Client: The target is an Spx/MgsR family RNA polymerase-binding regulatory protein from Erysipelotrichaceae, and the site is a largely helical surface with adjoining loops.

The target sequence is: MIRLYETGGCLSCRKAKAWLEENGISYRAMNIQNRTLSVQELKHLFSLATDIYEVISKRSTPVATFKKTHGFDIEEFSFNKLIEFLQQNPTAMKRPLITNGKILVSGYDEDEITALLPREKRNLWTARVEL

The starting antibody Fv is: VH: EVQLVESGGGLVQPGGSLRLSCAASGYTFSDLAIHWVRQAPGKGLEWVGMIGVRKSYIRFNPNFKDRFTISADTSKNTAYLQMNSLRAEDTAVYYCATTGLFSFFIQYWGQGTLVTVSS VL: DIQMTQSPSSLSASVGDRVTITCKSSQSLLYDDLGRNQLAWYQQKPGKAPKLLIYWASTLQSGVPSRFSGSGSGTDFTLTISSLQPEDFATYYCQQLKDDPWTFGQGTKVEIK

Backbone model:
């Protein structure tokens, strides 16, 4: 099951959804502006990331406001504190975030999103692009 | 529970100096910035400035930057407001305050300390 | 500087009345990517420090009675007390935190008849 985390008015989110649909990939979209993500969900997203900025938008207004308010960067926090931050400030999340449960695709990129294809479809995609 | 206690207010003559203290407890001192807000008698609230304790990150209302200094001592869990070249219009109750860690709004206030500037 | 203007400057009301206080900012307090307004409402009783009632224009602070509510967006904001209680006698302030310096409205004094 592929999950896609989005906001309204997000162009990259629309592009990612269109790509998934054109490739016949089922997904469930979740609008983060209207719902608080669970601790378990956020822990899972962070577990798939190699860098907190794959989940957190470094240039987002909440991150800038945190630094302006407290005078240090949020990267100094533990994952538990980063989870609390995102629960209170969901628009600090990178958009779109797309996962199949095992990998995370952060943002829309035509090459990186192909990692969500089944192995056989990835091989066909690669052959098509190279030709 | 977050607690803030101001001290050091009193009577001072124009042109004088005074240092206010804000003793903080009930939280990790380096996690929250300390803000100073003042209120002249019968008047509204005016933001003076702040210090982000962890990195000594300072922001000021421009009206005070040239005369006031904000500092903190992490070994004492205390922030300071140094006020110089005081004028009669600086007469006010001075509050220290902190925000919520992630909501960013001022949430916790001290009781305030009165500074009176008069001849 | 963002100027904050409250209306009225004072009012008198009876216990049980609905009370409405307005706050206007000289610039929009909405962060588009947050979908949130950088506006708070505070209550201050005589001789006491201010107390946070509402943040993000409409979010009720923990422990604040539900008779308090906030509304509005952009430049126009309203604090409503749905049924005034004797303990609601106080001065009310709006505050913006979008830009430095942080600024407060001039206050609205609510007196009980």
């Amino acid at each position: 099951m592929i999950r896609l985390y989005e906001t309204g008015g997000c162009l990259s989110c629309r592009k990612a959804k269109a790509w998934l649909e054109e490739n016949g990939i089922s997904y469930r979209a979740m609008n983060i502006q209207n719902r608080t993500l669970s601790v378990q969900e956020l822990k899972h997203l962070f577990s798939l990331a190699t860098d907190i900025y794959e989940v957190i938008s470094k240039r987002s207004t909440p991150v800038a406001t945190f630094k302006k308010t407290h005078g240090f960067d949020i990267e100094e926090f533990s994952f538990n504190k980063l989870i609390e931050f995102l629960q209170q400030n969901p628009t600090a999340m990178k958009r779109p975030l797309i996962t199949n449960g095992k990998i995370l695709v952060s943002g829309y990129d035509e090459d990186e999103i192909t990692a969500l294809l089944p192995r056989e479809k990835r091989n066909l995609w690669t052959a098509r692009v190279e030709l | 529970e977050v607690q803030l206690v101001e001290s050091g207010g009193g009577l001072v003559q124009p042109g004088g100096s005074l240092r206010l203290s804000c003793a903080a407890s009930g939280y990790t001192f380096s996690d929250l910035a300390i803000h100073w807000v003042r209120q002249a008698p019968g008047k509204g609230l005016e933001w003076v400035g702040m210090i982000g304790v962890r990195k000594s990150y300072i922001r000021f209302n421009p009206n005070f930057k040239d005369r006031f200094t904000i500092s903190a001592d992490t070994s004492k869990n205390t922030a300071y407001l140094q006020m110089n070249s005081l004028r009669a219009e600086d007469t006010a109750v001075y509050y220290c305050a902190t925000t919520g860690l992630f909501s960013f709004f001022i949430q916790y206030w001290g009781q305030g300390t009165l500074v009176t500037v008069s001849s | 500087d963002i100027q904050m203007t409250q209306s009225p400057s004072s009012l008198s009301a009876s216990v049980g009345d609905r009370v409405t206080i307005t706050c206007k900012s000289s610039q929009s307090l909405l962060y588009d990517d947050l979908g949130r307004n950088q506006l708070a409402w505070y209550q201050q009783k005589p001789g006491k420090a201010p107390k946070l009632l509402i943040y993000w224009a409409s979010t009720l602070q923990s422990g604040v009675p539900s008779r308090f509510s906030g509304s509005g967006s952009g430049t126009d904001f309203t604090l409503t007390i749905s049924s005034l209680q004797p303990e609601d006698f106080a001065t009310y302030y709006c505050q913006q935190l979008k830009d430095d310096p942080w600024t407060f409205g001039q206050g609205t004094k609510v007196e009980i008849k």

How do they meet?

Consultant: Structures and outcomes here are computed, with each effect judged by a prediction model's interface score and nothing measured in a lab. H: and L: mark the antibody's heavy and light chains, target residues have no prefix, and numbering is sequential along each chain.

In CDR-H3, H:Leu101, H:Phe102 and H:Phe104 meet a patch that includes the target's Phe66, Phe77 and Phe85. CDR-H2 reaches Lys68, Phe72 and Glu76, while CDR-L1 lies near Thr61 and Gln88.

Client: What comes of the design with H:p.Arg54Asn and H:p.Leu101Trp?

Consultant: It is far inferior to the start by the score. H:Arg54 originally rests on Phe72 and forms a salt bridge with Glu76, while H:Leu101 touches His70 and Phe77 and has a backbone hydrogen bond to His70. The variant cannot be placed reliably, so its contacts are unknown. Asparagine lacks arginine's charge and reach, and tryptophan may be too bulky, but either substitution could be responsible. The start remains the running best.

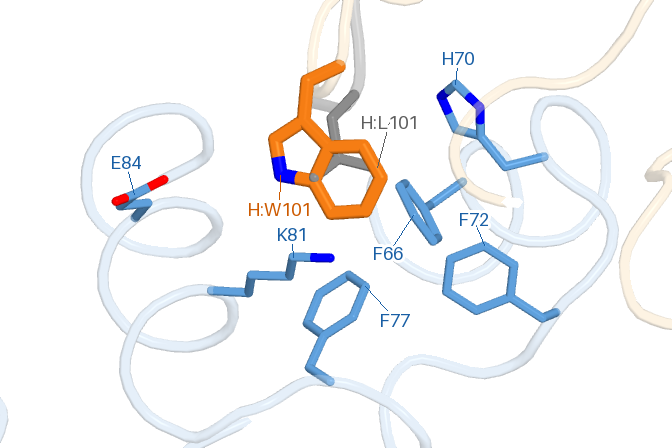
H:p.Leu101Trp near target Phe66, His70 and Phe77, with the old side chain gray, the new one orange and target residues blue. Only one of the repeated predictions is pictured each time, with dashes for its possible hydrogen bonds; the discussion ignores those that don't recur across predictions.

Client: How about H:p.Lys55Tyr with L:p.Leu30Ala?

Consultant: This pair is predicted to strengthen binding, and both enter the running best. In CDR-H2, H:Lys55 lies against Phe72 and pairs with the charge of Glu76. Tyrosine touches both residues and replaces the salt bridge with a hydrogen bond, so its ring and hydroxyl may suit this mixed aromatic and acidic surface.

Neither L:Leu30 nor L:Ala30 contacts the target steadily, but their loop's contacts shift: L:Tyr31 gains Pro62 and Thr65, while L:Leu34 leaves Thr61 and Pro62. H:Leu101 also picks up Phe66. Neither substitution can take the credit alone.

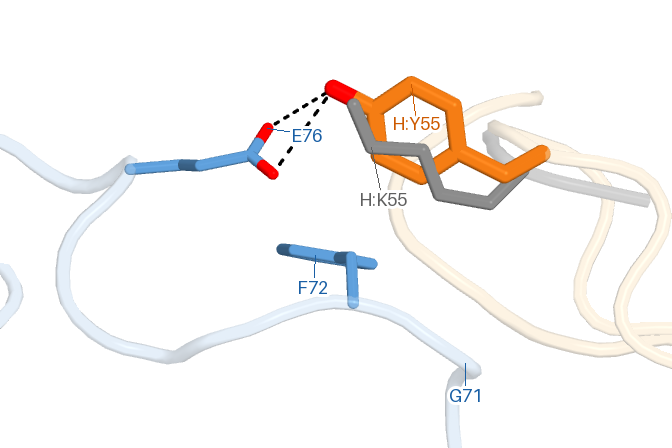
H:p.Lys55Tyr beside target Gly71, Phe72 and Glu76.

Client: What does L:p.Tyr31Asp do?

Consultant: The score is about level, so tyrosine stays. In the running best, this CDR-L1 ring covers Thr61, Pro62 and Thr65 and hydrogen-bonds to Asn89. The smaller aspartate keeps only Thr61. However, L:Asp33 now leans on Thr61 and L:Arg36 hydrogen-bonds to Asn89, so the neighbors may compensate.

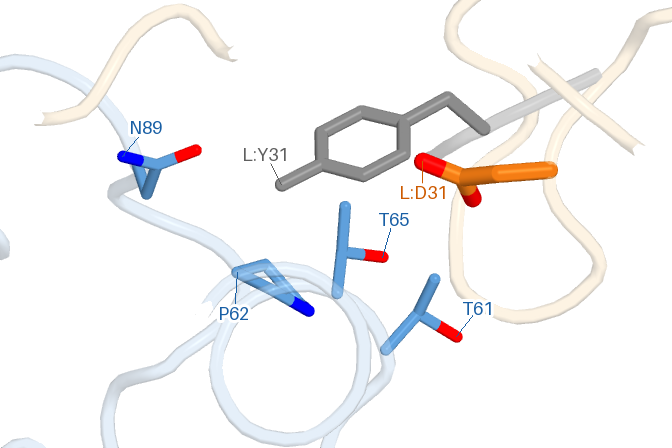
L:p.Tyr31Asp with target Thr61, Pro62, Thr65 and Asn89.

Client: And H:p.Tyr57Leu, in CDR-H2?

Consultant: Predicted binding hardly changes, and the running best stands. Tyrosine lies against Lys68 and Gly71, whereas leucine reaches only Gly71. That suggests the ring's contact with Lys68 contributes little.

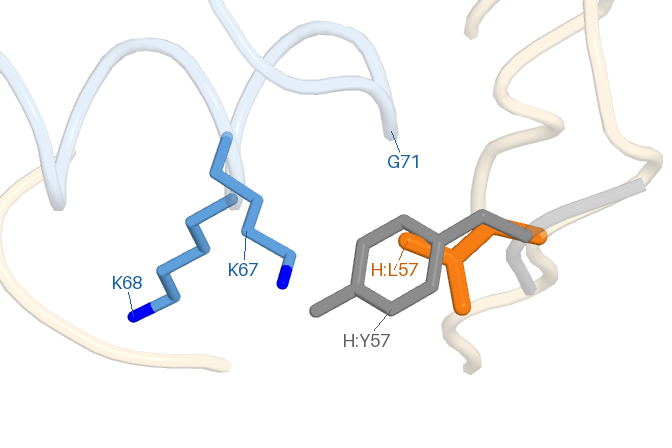
H:p.Tyr57Leu near target Lys67, Lys68 and Gly71.

Client: What if H:p.Arg54Tyr comes with H:p.Tyr57Arg?

Consultant: That design is predicted to weaken binding greatly and is set aside. Beforehand, H:Arg54 engages Phe72 and Glu76, and H:Tyr57 meets Lys68 and Gly71. Afterward, there is no trustworthy arrangement to inspect. Tyrosine cannot supply the salt bridge to Glu76, and the new arginine might be repelled by Lys68. Both explanations are inferences, but moving the positive charge along the loop evidently does not preserve the modelled interface.

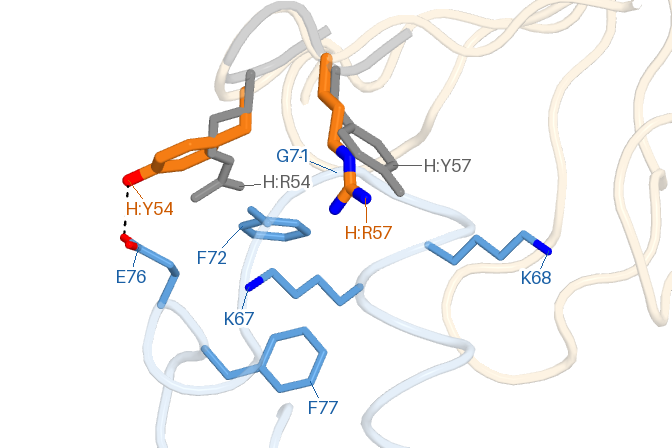
H:p.Arg54Tyr and H:p.Tyr57Arg with target Lys68, Gly71, Phe72 and Glu76.

Client: How do H:p.Phe102Tyr and H:p.Phe104Tyr fare together?

Consultant: By the score they are far inferior, so both phenylalanines stay. H:Phe102 nestles among Phe66, Phe77, Lys81, Glu84, Phe85 and Gln88. Tyrosine there keeps most of this, including a backbone hydrogen bond to Asn89, and adds a hydrogen bond to Glu84, but loses Phe66. H:Phe104 touches Thr65, Phe66, Thr69 and His70. Its replacement loses His70 and hydrogen-bonds to Asn89 and the Pro62 backbone. H:Leu101 also stops resting against His70.

Extra hydrogen bonds therefore need not help. Burying hydroxyls in a largely nonpolar patch may cost more in lost hydration and fit than the bonds repay, though the two positions are not separated here.

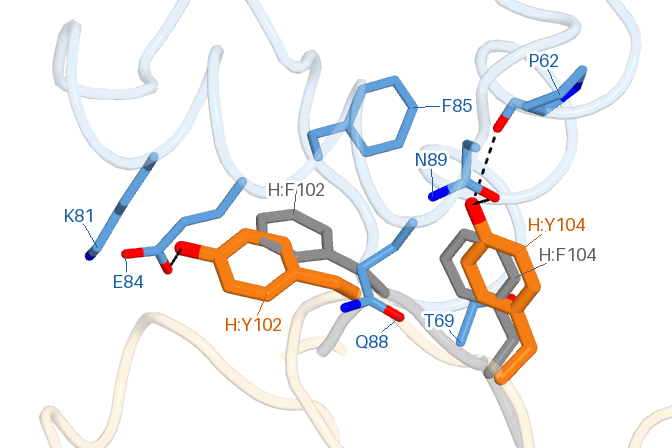
H:p.Phe102Tyr and H:p.Phe104Tyr among target Pro62, Thr69, Glu84, Phe85 and Asn89.

Client: What about H:p.Arg54Ala with L:p.Tyr31Phe?

Consultant: The prediction is weaker binding, and neither is kept. Alanine still touches Phe72 but has no salt bridge to Glu76. Phenylalanine retains Thr61, Pro62 and Thr65 but gives up the hydrogen bond to Asn89, and H:Phe102 loses Phe66. New contacts, including a salt bridge from H:Asp31 to Lys81, do not make up the difference. Since L:Asp31 also lacks the Asn89 bond without a penalty, the missing arginine is the likelier cause.

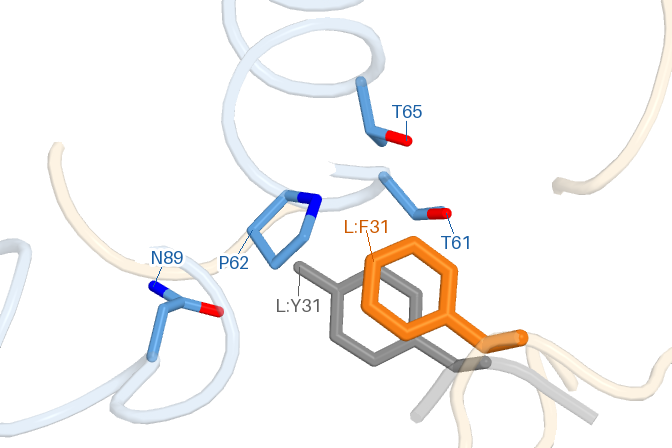
L:p.Tyr31Phe beside target Thr61, Pro62, Thr65 and Asn89.

Client: Where does H:p.Tyr57Ala land?

Consultant: It roughly ties with the running best, which keeps its tyrosine. Removing the ring loses Lys68 and leaves only a glancing contact with Gly71. Together with the leucine result, this suggests that the position does not need a large side chain.

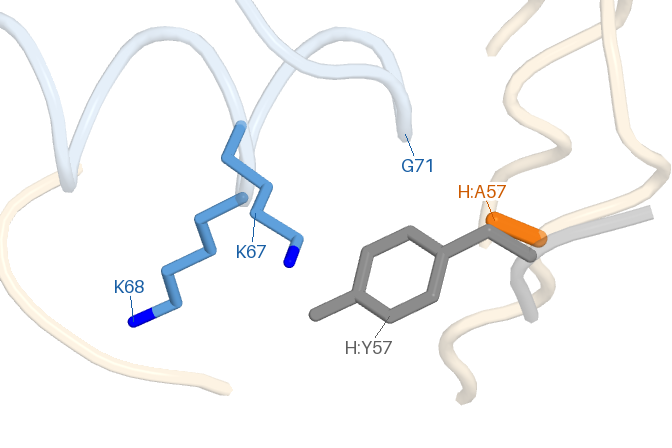
H:p.Tyr57Ala with target Lys67, Lys68 and Gly71.

Client: What is the effect of H:p.Thr99Val, in CDR-H3?

Consultant: This design is superior by the score and becomes the running best. Threonine and valine both just graze Thr69 and His70, while H:Asp31 gains a backbone hydrogen bond to His70. Swapping a hydroxyl for a methyl preserves the branched shape and may help the surrounding loops settle, but the residue's own contacts do not explain the gain.

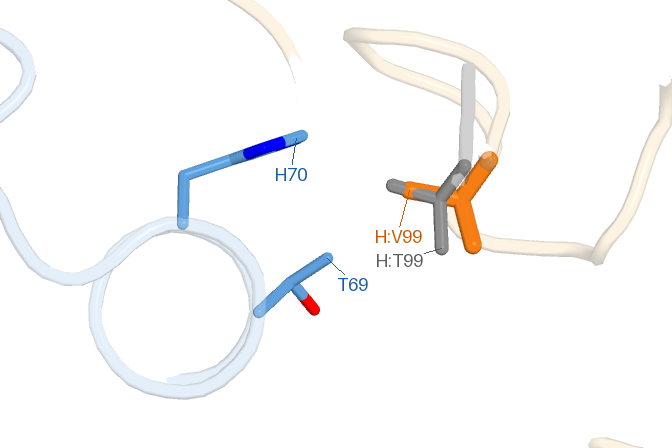
H:p.Thr99Val next to target Thr69 and His70.

Client: And H:p.Arg54Gln on its own?

Consultant: It is predicted to weaken binding, so arginine stays. Glutamine still lies against Phe72, but offers Glu76 a neutral hydrogen bond in place of the salt bridge. H:Leu101 loses Phe77, although H:Asp31 pairs with Lys81 and H:Val99 settles against Thr69. This design isolates the position, and loss of the charge pair is an explanation that also fits the asparagine, tyrosine and alanine designs.

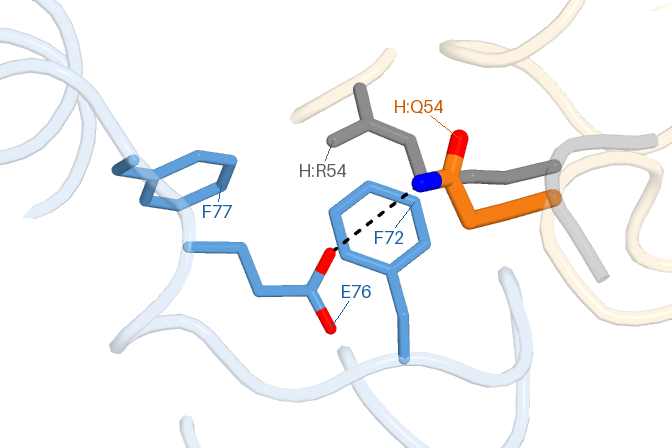
H:p.Arg54Gln near target Phe72, Glu76 and Phe77.

Client: What happens with L:p.Asn37His?

Consultant: The score is essentially unchanged, and the substitution is not carried forward. Neither side chain at this CDR-L1 position has a lasting contact with the target. A backbone hydrogen bond between L:Lys98 and the target's Lys68 disappears at no evident cost.

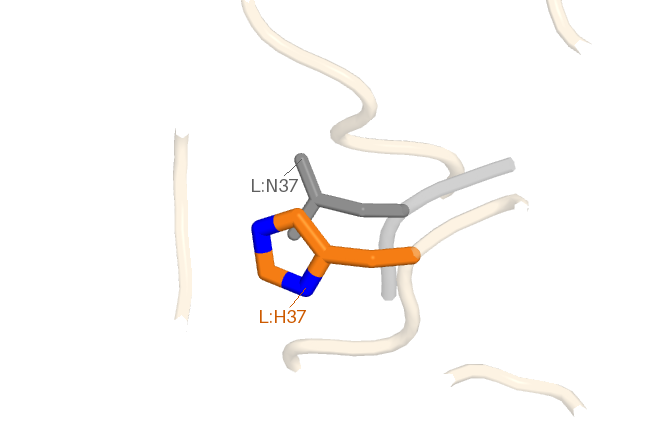
L:p.Asn37His, with no target residue close enough to draw.

Client: How does H:p.Gln107Leu compare?

Consultant: Predicted binding is much the same, so glutamine remains. Although the position belongs to CDR-H3, neither residue engages the target steadily, which probably explains why its polarity matters little.

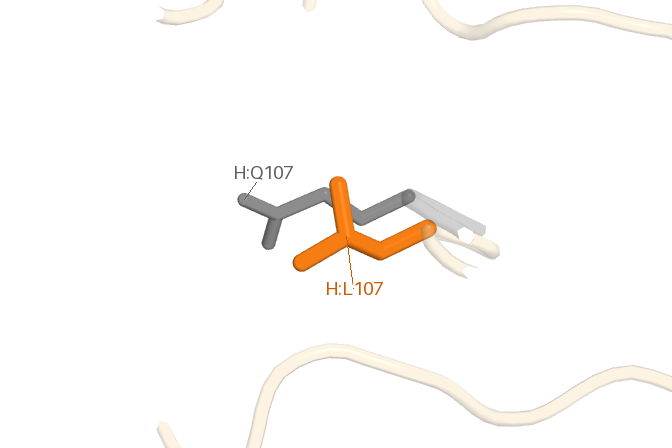
H:p.Gln107Leu, with no target residue within drawing range.

Client: What does L:p.Gln38Arg give?

Consultant: It is predicted to strengthen binding and joins the running best. Glutamine at this CDR-L1 position only brushes Thr65, and arginine has no steady target partner. Elsewhere, L:Tyr31 gains a hydrogen bond to Thr65, H:Ala33 rests on His70 and H:Val99 on Thr69. The backbone hydrogen bonds from H:Asp31 to His70 and from L:Lys98 to Lys68 are lost, as is the packing of H:Leu101 against His70. The benefit may come indirectly from loop positioning, but these mixed changes leave the cause open.

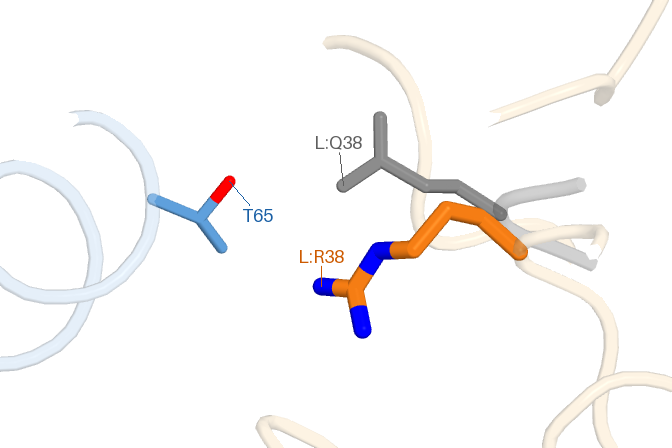
L:p.Gln38Arg with target Thr65.

Client: And H:p.Arg59Lys?

Consultant: It is neither superior nor inferior by the score, and arginine is retained. In CDR-H2, H:Arg59 lies along Lys68 and hydrogen-bonds to its backbone. Lysine keeps the bond without the packing, so either long, positive donor appears adequate.

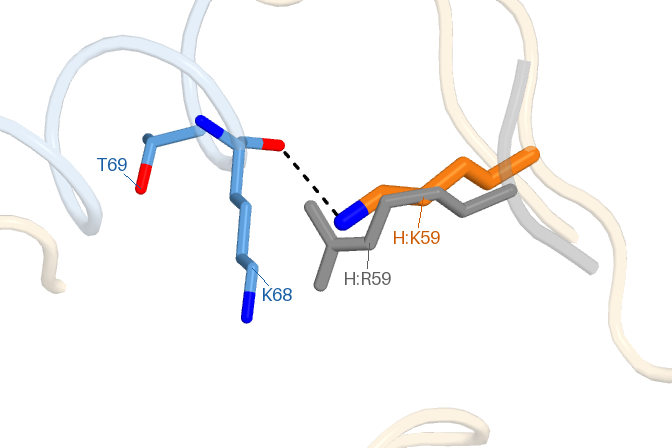
H:p.Arg59Lys beside target Lys68 and Thr69.

Client: Which design is best overall?

Consultant: The one carrying H:p.Lys55Tyr, H:p.Thr99Val, L:p.Leu30Ala and L:p.Gln38Arg. It is far superior to the start by the score, and its interface is predicted with confidence.

Its sequence is: VH: EVQLVESGGGLVQPGGSLRLSCAASGYTFSDLAIHWVRQAPGKGLEWVGMIGVRYSYIRFNPNFKDRFTISADTSKNTAYLQMNSLRAEDTAVYYCATVGLFSFFIQYWGQGTLVTVSS VL: DIQMTQSPSSLSASVGDRVTITCKSSQSLAYDDLGRNRLAWYQQKPGKAPKLLIYWASTLQSGVPSRFSGSGSGTDFTLTISSLQPEDFATYYCQQLKDDPWTFGQGTKVEIK

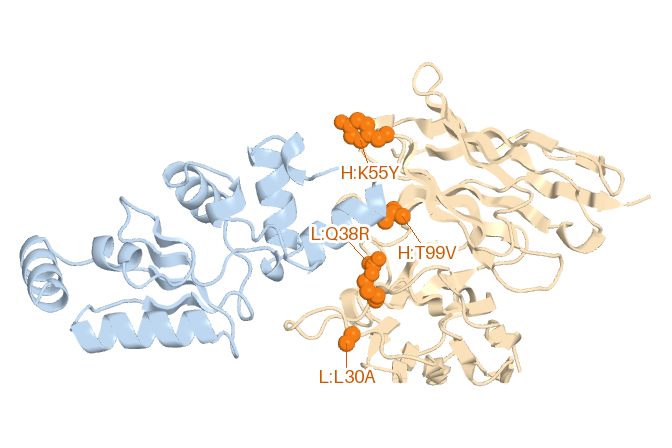
The whole final complex, with the target pale blue, the binder pale orange and side chains that differ from the start as orange spheres.

Client: So what does this target want from a binder?

Consultant: The predictions favor a nonpolar CDR-H3, with H:Leu101, H:Phe102 and H:Phe104 covering the patch around Phe66, Phe77 and Phe85, although those positions are only changed in paired substitutions. Beside it, they favor the long, positive H:Arg54, resting on Phe72 and pairing with Glu76. They also favor aromatic H:Tyr55 together with small L:Ala30, and H:Val99 and L:Arg38, which seem to help indirectly.

There is latitude at H:Tyr57, H:Arg59, H:Gln107, L:Tyr31 and L:Asn37. The predictions argue against removing the charge of H:Arg54, whether alone or alongside a bulkier replacement for H:Leu101, and against adding hydroxyls to both H:Phe102 and H:Phe104, even when they form new hydrogen bonds.